# Design review: an antibody Fv against chromosome 15 open reading frame 40

This site on the chromosome 15 open reading frame 40 protein poses a mixed chemical problem. Acidic and basic side chains lie among prolines, small hydrophobic patches and loops with exposed backbone, so a binder must cover nonpolar surface while finding partners for the polar groups it buries. All structures and outcomes here are computed predictions, plausible but untested by experiment.

Target sequence: MPKKAGAASKGKNQSKEPERVPLPLGPVAVDAKGCVTIAIHAKPGSKQSAVTDLTSEAVNIAIAAPPTEGEANTELCRYLSKVLELRKSDVVLDKGGKSREKVVKLLASTTPEEILEKLKKEAEKE

Starting Fv: VH: QVQLVQSGAEVKKPGASVKVSCKASGYTFTDFGLNWMRQAPGQGLEWMGWIITDVGKGTYADKFQGRVTFTLDTSISTAYMELSRLRSDDTAVYYCARFAPGGYLAFLYWGQGTLVTVSS VL: DVVMTQSPLSLPVTLGQPASISCRSSQSLLLSNGNTYLHWYLQKPGQSPQLLIYLVSNRASGVPDRFSGSGSGTDFTLKISRVEAEDVGVYYCMQAFKLPLTFGQGTKLEIK

Modelled complex:
């Protein structure tokens, strides 16, 4: 009974995880699974898909698709896969399928800083 | 109460493989990523990689690419690390560890460690 | 790879006195969102590591307030204001800014 594994580091049910992130992570963060997430404010119905701005709370993205749930979501993930140089299968909508406030999750080995850099460069092209 | 319980110590010969298990309890297994570290005797900690537990996708440090594989059995909340073509310098204590919530990539819960000894 | 360098590697301390451990990274750990991905762990004799400090200066739950972290960019410090016997062990800094995740060499704190 090699028992004390988690217990040794944990003696530990007293040592709880922090209930909150102590600082805002901004629009590009990491979830508990270790995946990078992107908070997005979506603007469907645009002529061209584009990163239009990065705010402290979200990445504003114009979407070249009708505002219907399926079409806008599909174009958002396709566009981001190109901007971020990831496979389409690694860019998934995590939250906000029916909302302009969306969260995309990346299933790839990357960091928030790498993703922020690419998004900022893309926003500068506008 | 979160626990990570690892399999027992192993003694192996050079060229063999070892598979270490890490059984999780006290939380929803697929909500958090698991990481593997090792620590050679008298030495520091070395990250080997992590696995995304809901999709089963492993990421490996370059030094271990091609020799290490991470797998899961989600039905029993267990992760596995298999290291092949063992060498004497693979002798180490191997740890699994879970990320803390909040996205800052800190290891809040650790397994007890598994000593793997590789000797002729 | 981001190289993490700790000093000193061995730290004998008298009970009740302060202790200070330095950690330096080979590149900035500051993300453009203002967070700095530097964590500290303690590995007590015969135990697994335990999280002490995350994001430079935040104590993990249950960690006594005699532990504090500070620093920015590439230079970081862990301080213990009054060392107690239970503080004996090896202290590691770790960066979580880039893959692979990397640790310092460790600083062994012991009571002299």
């Amino acid at each position: 009974m090699p028992k004390k594994a988690g217990a040794a580091s944990k003696g530990k049910n007293q040592s709880k995880e922090p209930e909150r992130v102590p600082l805002p992570l901004g629009p590009v963060a990491v979830d508990a699974k270790g995946c990078v997430t992107i908070a997005i404010h979506a603007k469907p119905g645009s002529k061209q898909s584009a990163v239009t701005d990065l705010t402290s709370e979200a990445v504003n993205i114009a979407i070249a698709a009708p505002p219907t749930e399926g079409e806008a979501n599909t174009e958002l993930c396709r566009y981001l896969s190109k901007v971020l140089e990831l496979r389409k299968s690694d860019v998934v909508l995590d939250k906000g399928g029916k909302s302009r406030e969306k969260v995309v999750k990346l299933l790839a080995s990357t960091t928030p800083e790498e993703i922020l850099e690419k998004l900022k460069k893309e926003a500068e092209k506008e | 109460q979160v626990q990570l319980v690892q399999s027992g110590a192993e003694v192996k010969k050079p060229g063999a493989s070892v598979k270490v298990s890490c059984k999780a309890s006290g939380y929803t297994f697929t909500d958090f990523g698991l990481n593997w570290m090792r620590q050679a005797p008298g030495q520091g900690l070395e990250w080997m990689g992590w696995i995304i537990t809901d999709v089963g996708k492993g990421t490996y440090a370059d030094k271990f690419q091609g020799r290490v594989t991470f797998t899961l059995d989600t039905s029993i909340s267990t992760a596995y690390m298999e290291l092949s073509r063992l060498r004497s310098d693979d002798t180490a204590v191997y740890y699994c560890a879970r990320f803390a919530p909040g996205g800052y990539l800190a290891f809040l819960y650790w397994g007890q460690g598994t000593l793997v000894t590789v000797s002729s | 790879d981001v190289v993490m360098t700790q000093s000193p590697l061995s730290l004998p301390v008298t009970l009740g006195q302060p202790a200070s451990i330095s950690c330096r990274s080979s590149q900035s750990l500051l993300l453009s969102n203002g967070n700095t991905y530097l964590h500290w762990y303690l590995q007590k004799p015969g135990q697994s590591p335990q999280l002490l400090i995350y994001l430079v200066s935040n104590r993990a739950s249950g960690v006594p307030d005699r532990f504090s972290g500070s620093g920015s960019g590439t230079d970081f410090t862990l301080k213990i204001s009054r060392v107690e016997a239970e503080d004996v062990g090896v202290y590691y800094c770790m960066q979580a800014f880039k893959l692979p995740l990397t640790f310092g060499q460790g600083t062994k704190l012991e009571i002299k």

Numbering is sequential along each chain, and binder residues are labelled heavy or light. At the outset, the heavy chain surrounds target A32 to C35 and forms salt bridges with target E17, K33, D90 and K105. The light chain meets target L23 to L25, S109, P112 and E113. Each round makes replacements in the template, the best design so far, and is judged against it.

## Round 1: light S61H

Light S61H replaces a CDR-L2 serine that only grazes target K16. With this replacement, the modelled complex seems about as tightly bound, and the template stays. The histidine brushes target P18 instead, so neither side chain appears engaged enough to matter.

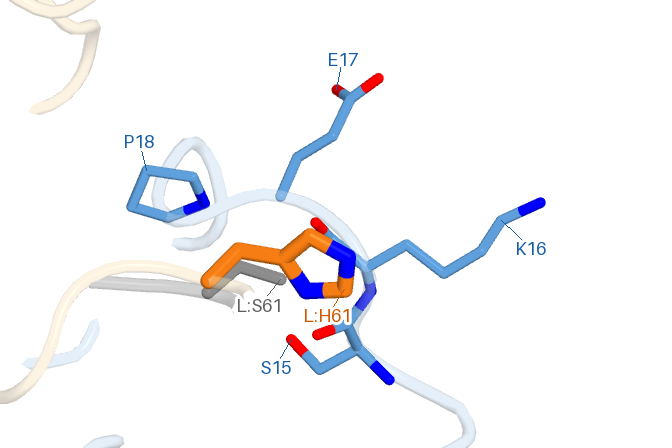
Light S61H near target K16 to P18, with the old binder laid onto the new pose, the old side chain gray, the new one orange and target residues blue. Dashes in these pictures mark polar contacts in a single prediction; the text follows the consensus of the predictions, so the two can differ.

## Round 2: light N33Y

Light N33Y replaces a CDR-L1 asparagine that rests against target L25 and hydrogen-bonds to its backbone. Per the model, this probably enhances recognition of the target, and the variant becomes the template.

The pose shifts, and the tyrosine lies against target P27, L54, T55 and S56, with a hydrogen bond to the L54 backbone. Its greater reach may be what helps, although contacts also change elsewhere: heavy W50 gains target G34, while light L31 leaves target P112.

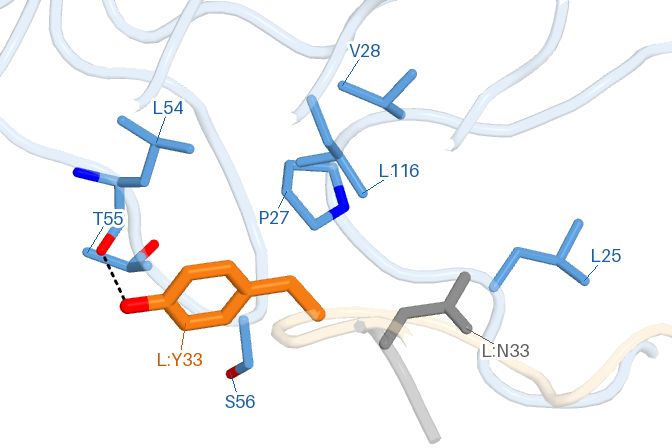
Light N33Y with target L25, P27 and L54 to S56.

## Round 3: heavy D54G

Heavy D54G removes a CDR-H2 aspartate that forms salt bridges with target K33 and K105. Once it is introduced, the predicted interaction weakens, so the aspartate stays. Glycine makes no lasting contact and the pose moves. The likely cost is the missing carboxylate between the lysines.

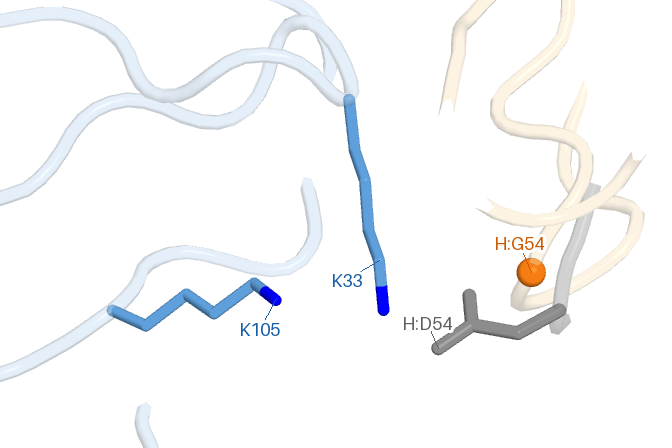
Heavy D54G beside target K33 and K105.

## Round 4: heavy I52W, heavy D54E, light L31N

Heavy I52W and D54E alter the residues meeting target C35 and the K33/K105 pair, respectively, while light L31N replaces a leucine against target E113 and L116. With these replacements, the modelled complex seems far more loosely bound, and none is kept.

No reliable pose emerges, so contacts cannot explain the result. Crowding in CDR-H2 and lost hydrophobic cover on the target helix are both plausible.

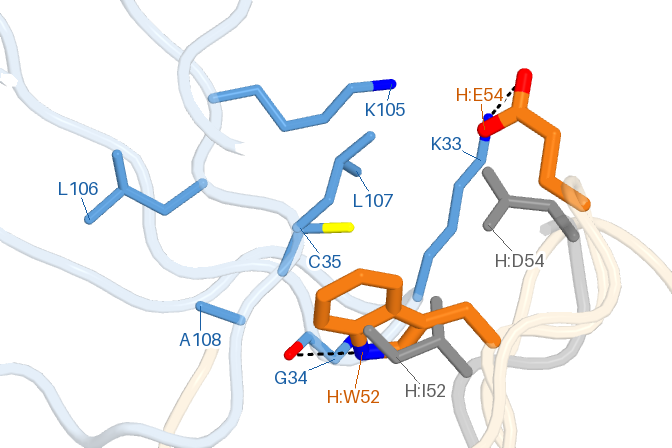
Heavy I52W and D54E with target K33 to C35 and K105 to A108.

## Round 5: heavy P101R, heavy Y109R, light S32D

In CDR-H3, heavy P101R replaces a proline skimming target E17 and A32, and heavy Y109R a tyrosine with no stable contact. Light S32D replaces a serine hydrogen-bonded to target K120. Per the model, the set probably enhances recognition, and all three enter the template.

Light D32 forms a salt bridge with target K120. Heavy R101 keeps the proline's faint contacts, and heavy R109 just reaches target S15. Better charge matching is a reasonable inference, but no replacement is isolated.

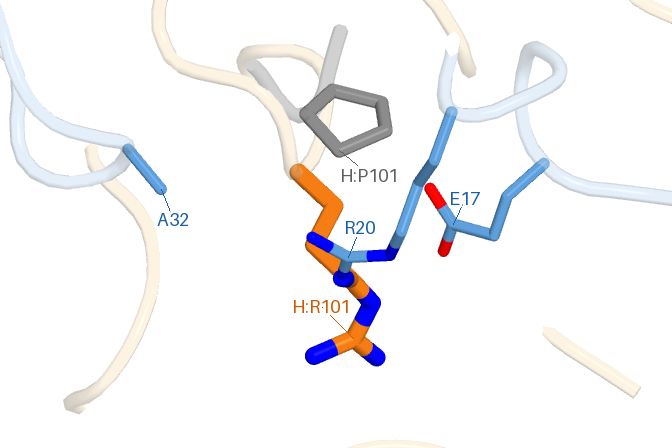
Heavy P101R near target E17, R20 and A32.

## Round 6: light D32S, N35E and K98W

Light D32S removes the salt-bridge partner of target K120, light N35E changes a residue grazing target P24 and L25, and light K98W replaces a lysine against target E113. Once they are introduced, the predicted interaction weakens sharply, and the template stands.

The serine hydrogen-bonds to target K120, the glutamate rests on target L25, and the tryptophan covers target E113 and E114. Light L31 loses target L116. An acid beside leucine and an aromatic ring beside acids may be poor matches, though their effects cannot be separated from the lost salt bridge.

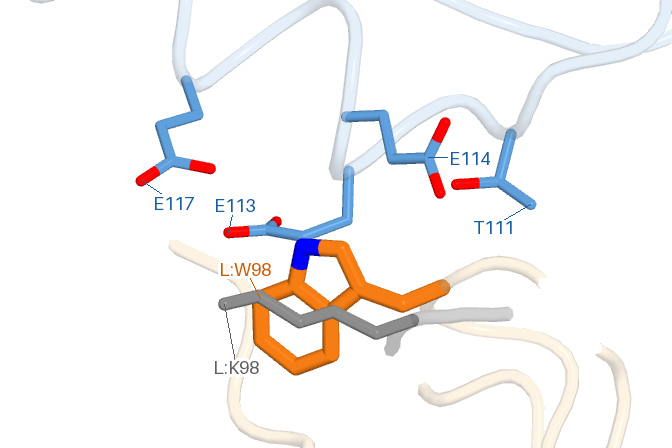
Light K98W with target T111, E113, E114 and E117.

## Round 7: heavy T59H, heavy R109N, light D32Y

Heavy T59H replaces a CDR-H2 threonine hydrogen-bonded to target S109. Heavy R109N changes the arginine brushing target S15, and light D32Y the aspartate paired with target K120. With these replacements, the modelled complex seems more tightly bound, and all are carried forward.

The histidine hydrogen-bonds to the backbone of target L107 and lies along A108 and S109. The tyrosine leans on target K120, while the asparagine has no steady partner. Heavy W50 also gains a bond to the target K33 backbone. These backbone bonds may contribute, but the credit belongs to the set.

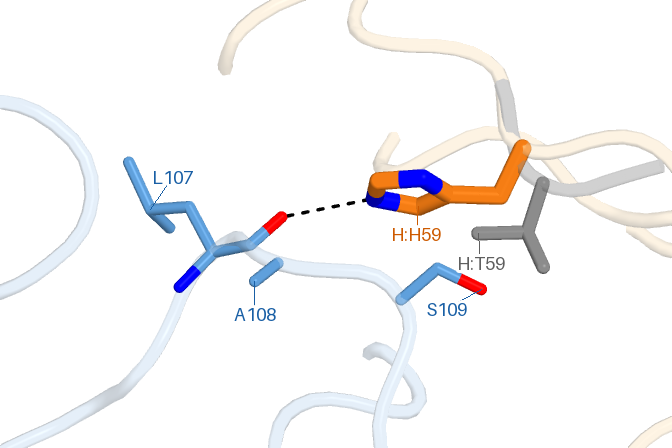
Heavy T59H beside target L107, A108 and S109.

## Round 8: heavy L105R

Heavy L105R replaces a CDR-H3 leucine sitting against target V30 and G34. Per the model, it probably enhances recognition of the target, and it joins the template.

Arginine preserves that packing and adds hydrogen bonds to the backbones of target G34 and T110. Its aliphatic stem probably stands in for leucine while its guanidinium group satisfies backbone carbonyls. Elsewhere, light K98 gains a salt bridge with target E113.

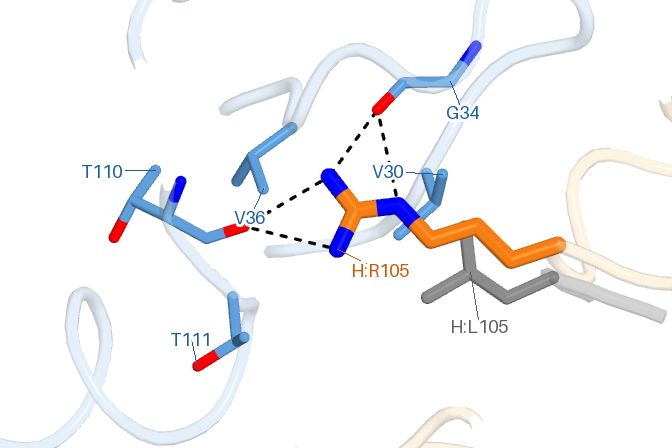
Heavy L105R among target V30, G34, V36 and T110.

## Round 9: heavy D31S, heavy G103L, light Y33Q

Heavy D31S and G103L change residues that skim the target between V30 and K33. Light Y33Q removes the ring lying on target P27, T55 and S56. Once they are introduced, the predicted interaction persists essentially unaltered, and the template is retained.

In a shifted pose, the serine remains marginal, the leucine finds no partner and the glutamine grazes target L25 and G26. Light Y32 gains target L116. Either the lost ring contacts are dispensable or other changes compensate.

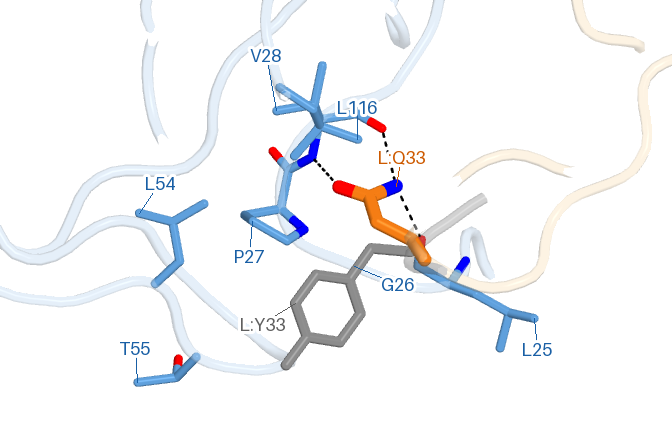
Light Y33Q near target L25 to P27, L54 and T55.

## Round 10: heavy G33A, F99L and G103R

Heavy G33A adds a methyl where CDR-H1 bonds backbone to backbone with target A32. Heavy F99L removes a ring against target K33 and G34, and heavy G103R replaces a glycine skimming target V30 to A32. With these replacements, the modelled complex seems much more loosely bound, and they are dropped.

The alanine keeps the backbone bond, the leucine meets target A32, and the arginine contacts target L25, A29 and V30 and bonds to T37. However, heavy W50 loses target K33 and G34, and light K98 loses its salt bridge. Disruption around target G34 may outweigh the new contacts.

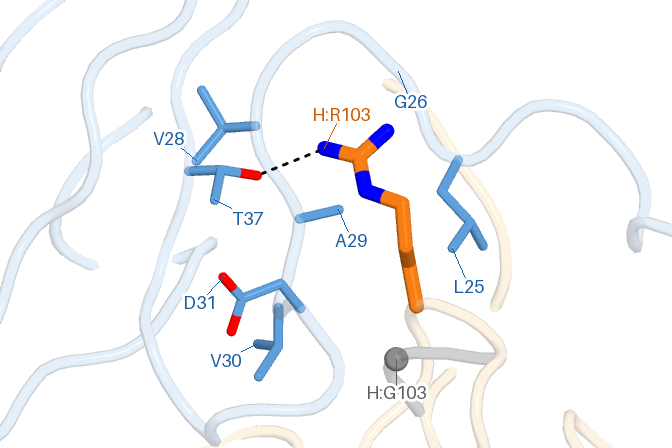
Heavy G103R with target L25, A29, V30 and T37.

## Round 11: heavy H59T, heavy R101P, light Y32S

Heavy H59T, heavy R101P and light Y32S restore starting residues. The outgoing histidine holds target L107 to S109, the arginine contacts target E17 with a backbone hydrogen bond, and the tyrosine now only brushes target K120. Per the model, the reversal probably impairs recognition, so the template stays.

The pose shifts, with threonine against target S109, proline grazing target A32 and serine bonded to target K120. Heavy K57 takes over the bond to target L107, so reduced packing or the lost E17 contact may be responsible.

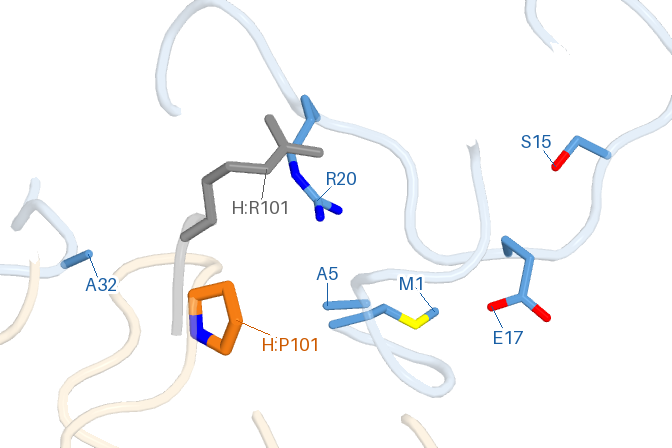
Heavy R101P near target S15, E17, R20 and A32.

## Round 12: heavy R101W

Heavy R101W changes only the arginine lying against target E17. Once it is introduced, the predicted interaction holds about steady, and the template keeps arginine. Tryptophan settles against target R20, and light N35 gains a bond to the target P24 backbone. One contact seems to substitute for another, suggesting that positive charge is not essential here.

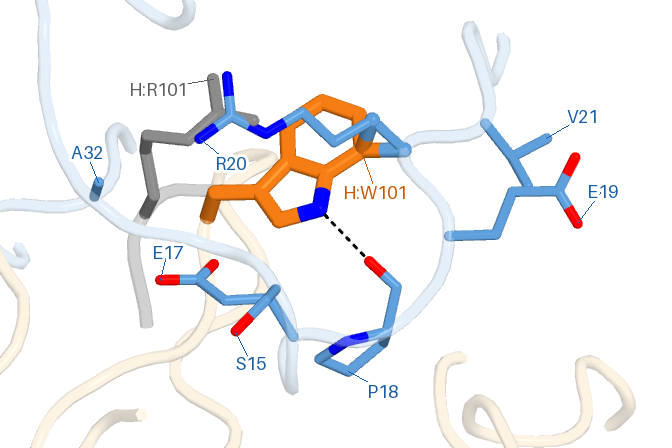
Heavy R101W beside target E17 to V21.

## Round 13: heavy G26N, light N58D, light S61R

Heavy G26N and light N58D change residues without steady contacts, and light S61R replaces a serine faintly touching target K4, E17 and P18. With these replacements, the modelled complex seems about as tightly bound, and none is adopted.

The asparagine stays unengaged, the aspartate brushes target P22, and the arginine hydrogen-bonds to target Q14. Such a peripheral bond probably offers little over bonding to water.

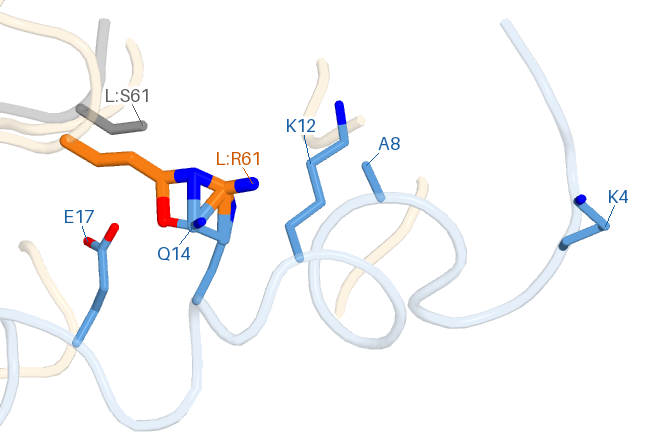
Light S61R near target K4, Q14 and E17.

## Round 14: light N35K

Light N35K replaces a CDR-L1 asparagine loosely touching target L23 to L25. Per the model, it probably leaves recognition intact, and the template is unchanged. Lysine lies against target L25 but gains no charged partner, which may explain the lack of benefit.

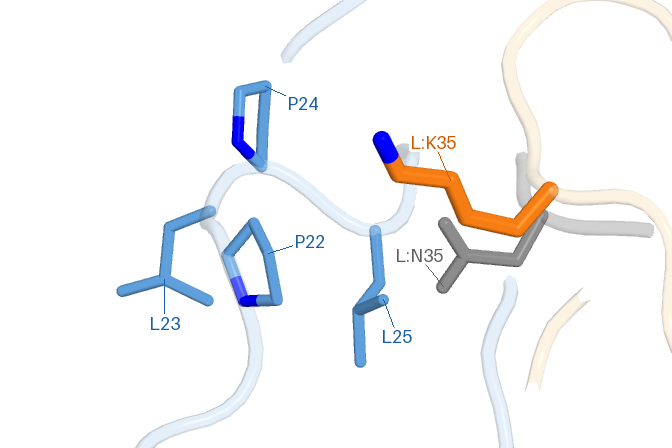
Light N35K alongside target P22 to L25.

## Round 15: heavy H59T, heavy R105A, light Y33N

Heavy H59T and R105A remove side chains bonded to the target backbone, the first at L107 and the second at G34 and T110. Light Y33N removes the ring on target P27, T55 and S56. Once they are introduced, the predicted interaction weakens, and the template stands.

The pose moves, neither heavy replacement holds a contact, and light N33 returns to target L25. Light L31, Y37 and K98 also lose contacts with the target helix. This agrees with rounds 2, 7 and 8 without showing which loss matters most.

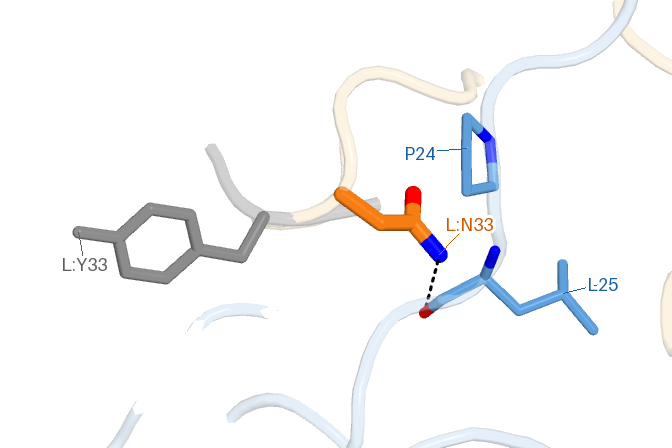
Light Y33N near target P24 and L25, with the old binder laid onto the new pose.

## Round 16: light K98S

Light K98S removes the CDR-L3 lysine paired with target E113. With serine there, the modelled complex seems just about as tightly bound, and the template keeps lysine. Serine merely brushes target T111. The salt bridge apparently adds little, perhaps because desolvating its charges offsets their attraction.

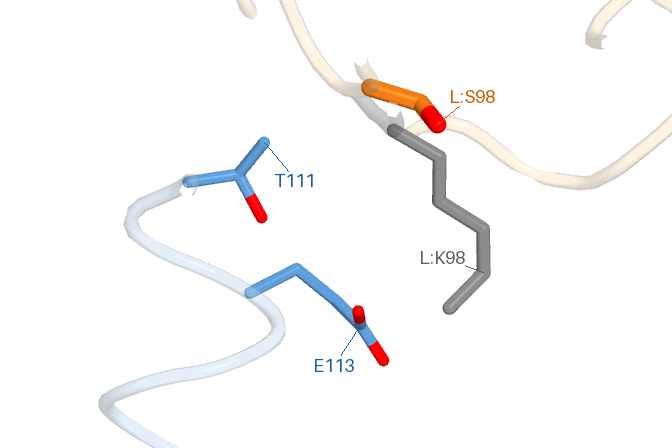
Light K98S with target T111 and E113.

## Round 17: heavy R105Q

Heavy R105Q replaces the arginine that covers target V30 and G34 and bonds to the G34 and T110 backbones. Per the model, it probably impairs recognition, so arginine stays. Glutamine retains only the V30 contact. Although it can donate hydrogen bonds, it is probably too short to bridge these backbone groups.

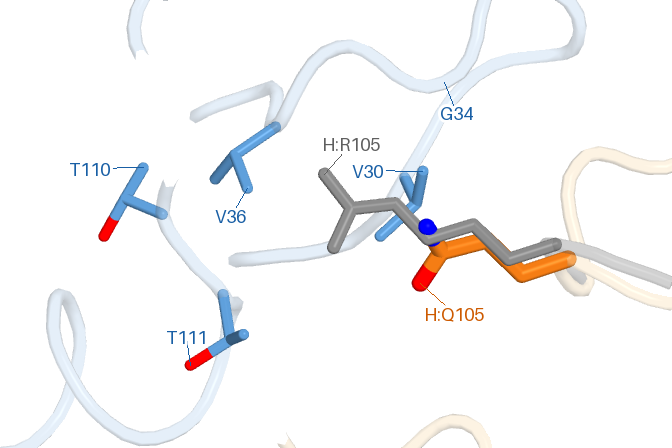
Heavy R105Q among target V30, G34, V36 and T110.

## What this target asks of a binder

The best design is the template from round 8, predicted to bind far better than the start. It carries heavy T59H, P101R, L105R and Y109N, with light S32Y and N33Y.

Final Fv: VH: QVQLVQSGAEVKKPGASVKVSCKASGYTFTDFGLNWMRQAPGQGLEWMGWIITDVGKGHYADKFQGRVTFTLDTSISTAYMELSRLRSDDTAVYYCARFARGGYRAFLNWGQGTLVTVSS VL: DVVMTQSPLSLPVTLGQPASISCRSSQSLLLYYGNTYLHWYLQKPGQSPQLLIYLVSNRASGVPDRFSGSGSGTDFTLKISRVEAEDVGVYYCMQAFKLPLTFGQGTKLEIK

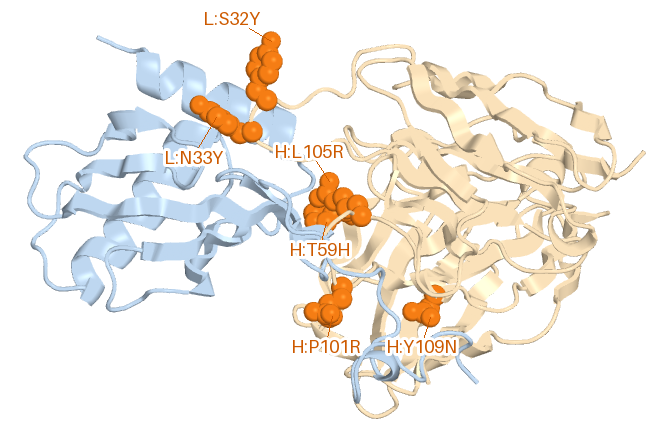
The whole final complex, with the target pale blue, the binder pale orange and side chains that differ from the start as orange spheres.

The predictions favor a heavy chain that engages exposed target backbone. The clearest preferences, each tested alone, are heavy R105, a long hydrogen-bond donor bridging target G34 and T110, and heavy D54, an acid between target K33 and K105. Around them, heavy G33, W50, I52 and F99 enclose target A32 to C35, and heavy H59 bonds to the target L107 backbone, though their individual contributions are unresolved.

On the light chain, the predictions favor tyrosine over asparagine at position 33, facing target P27, T55 and S56, with glutamine tolerated in one combination. Light L31, Y37 and F97 supply nonpolar and aromatic cover for the target helix. Light N35, S61 and K98 and heavy R101 each accept a quite different side chain with little predicted change.

The predictions argue against removing the acid at heavy 54 or shortening heavy R105. They most strongly disfavor the combinations that rework the packing around target A32 to C35, and the one that includes an acid by target L25 and tryptophan by target E113. They favor preserving that central fit over simply adding contacts.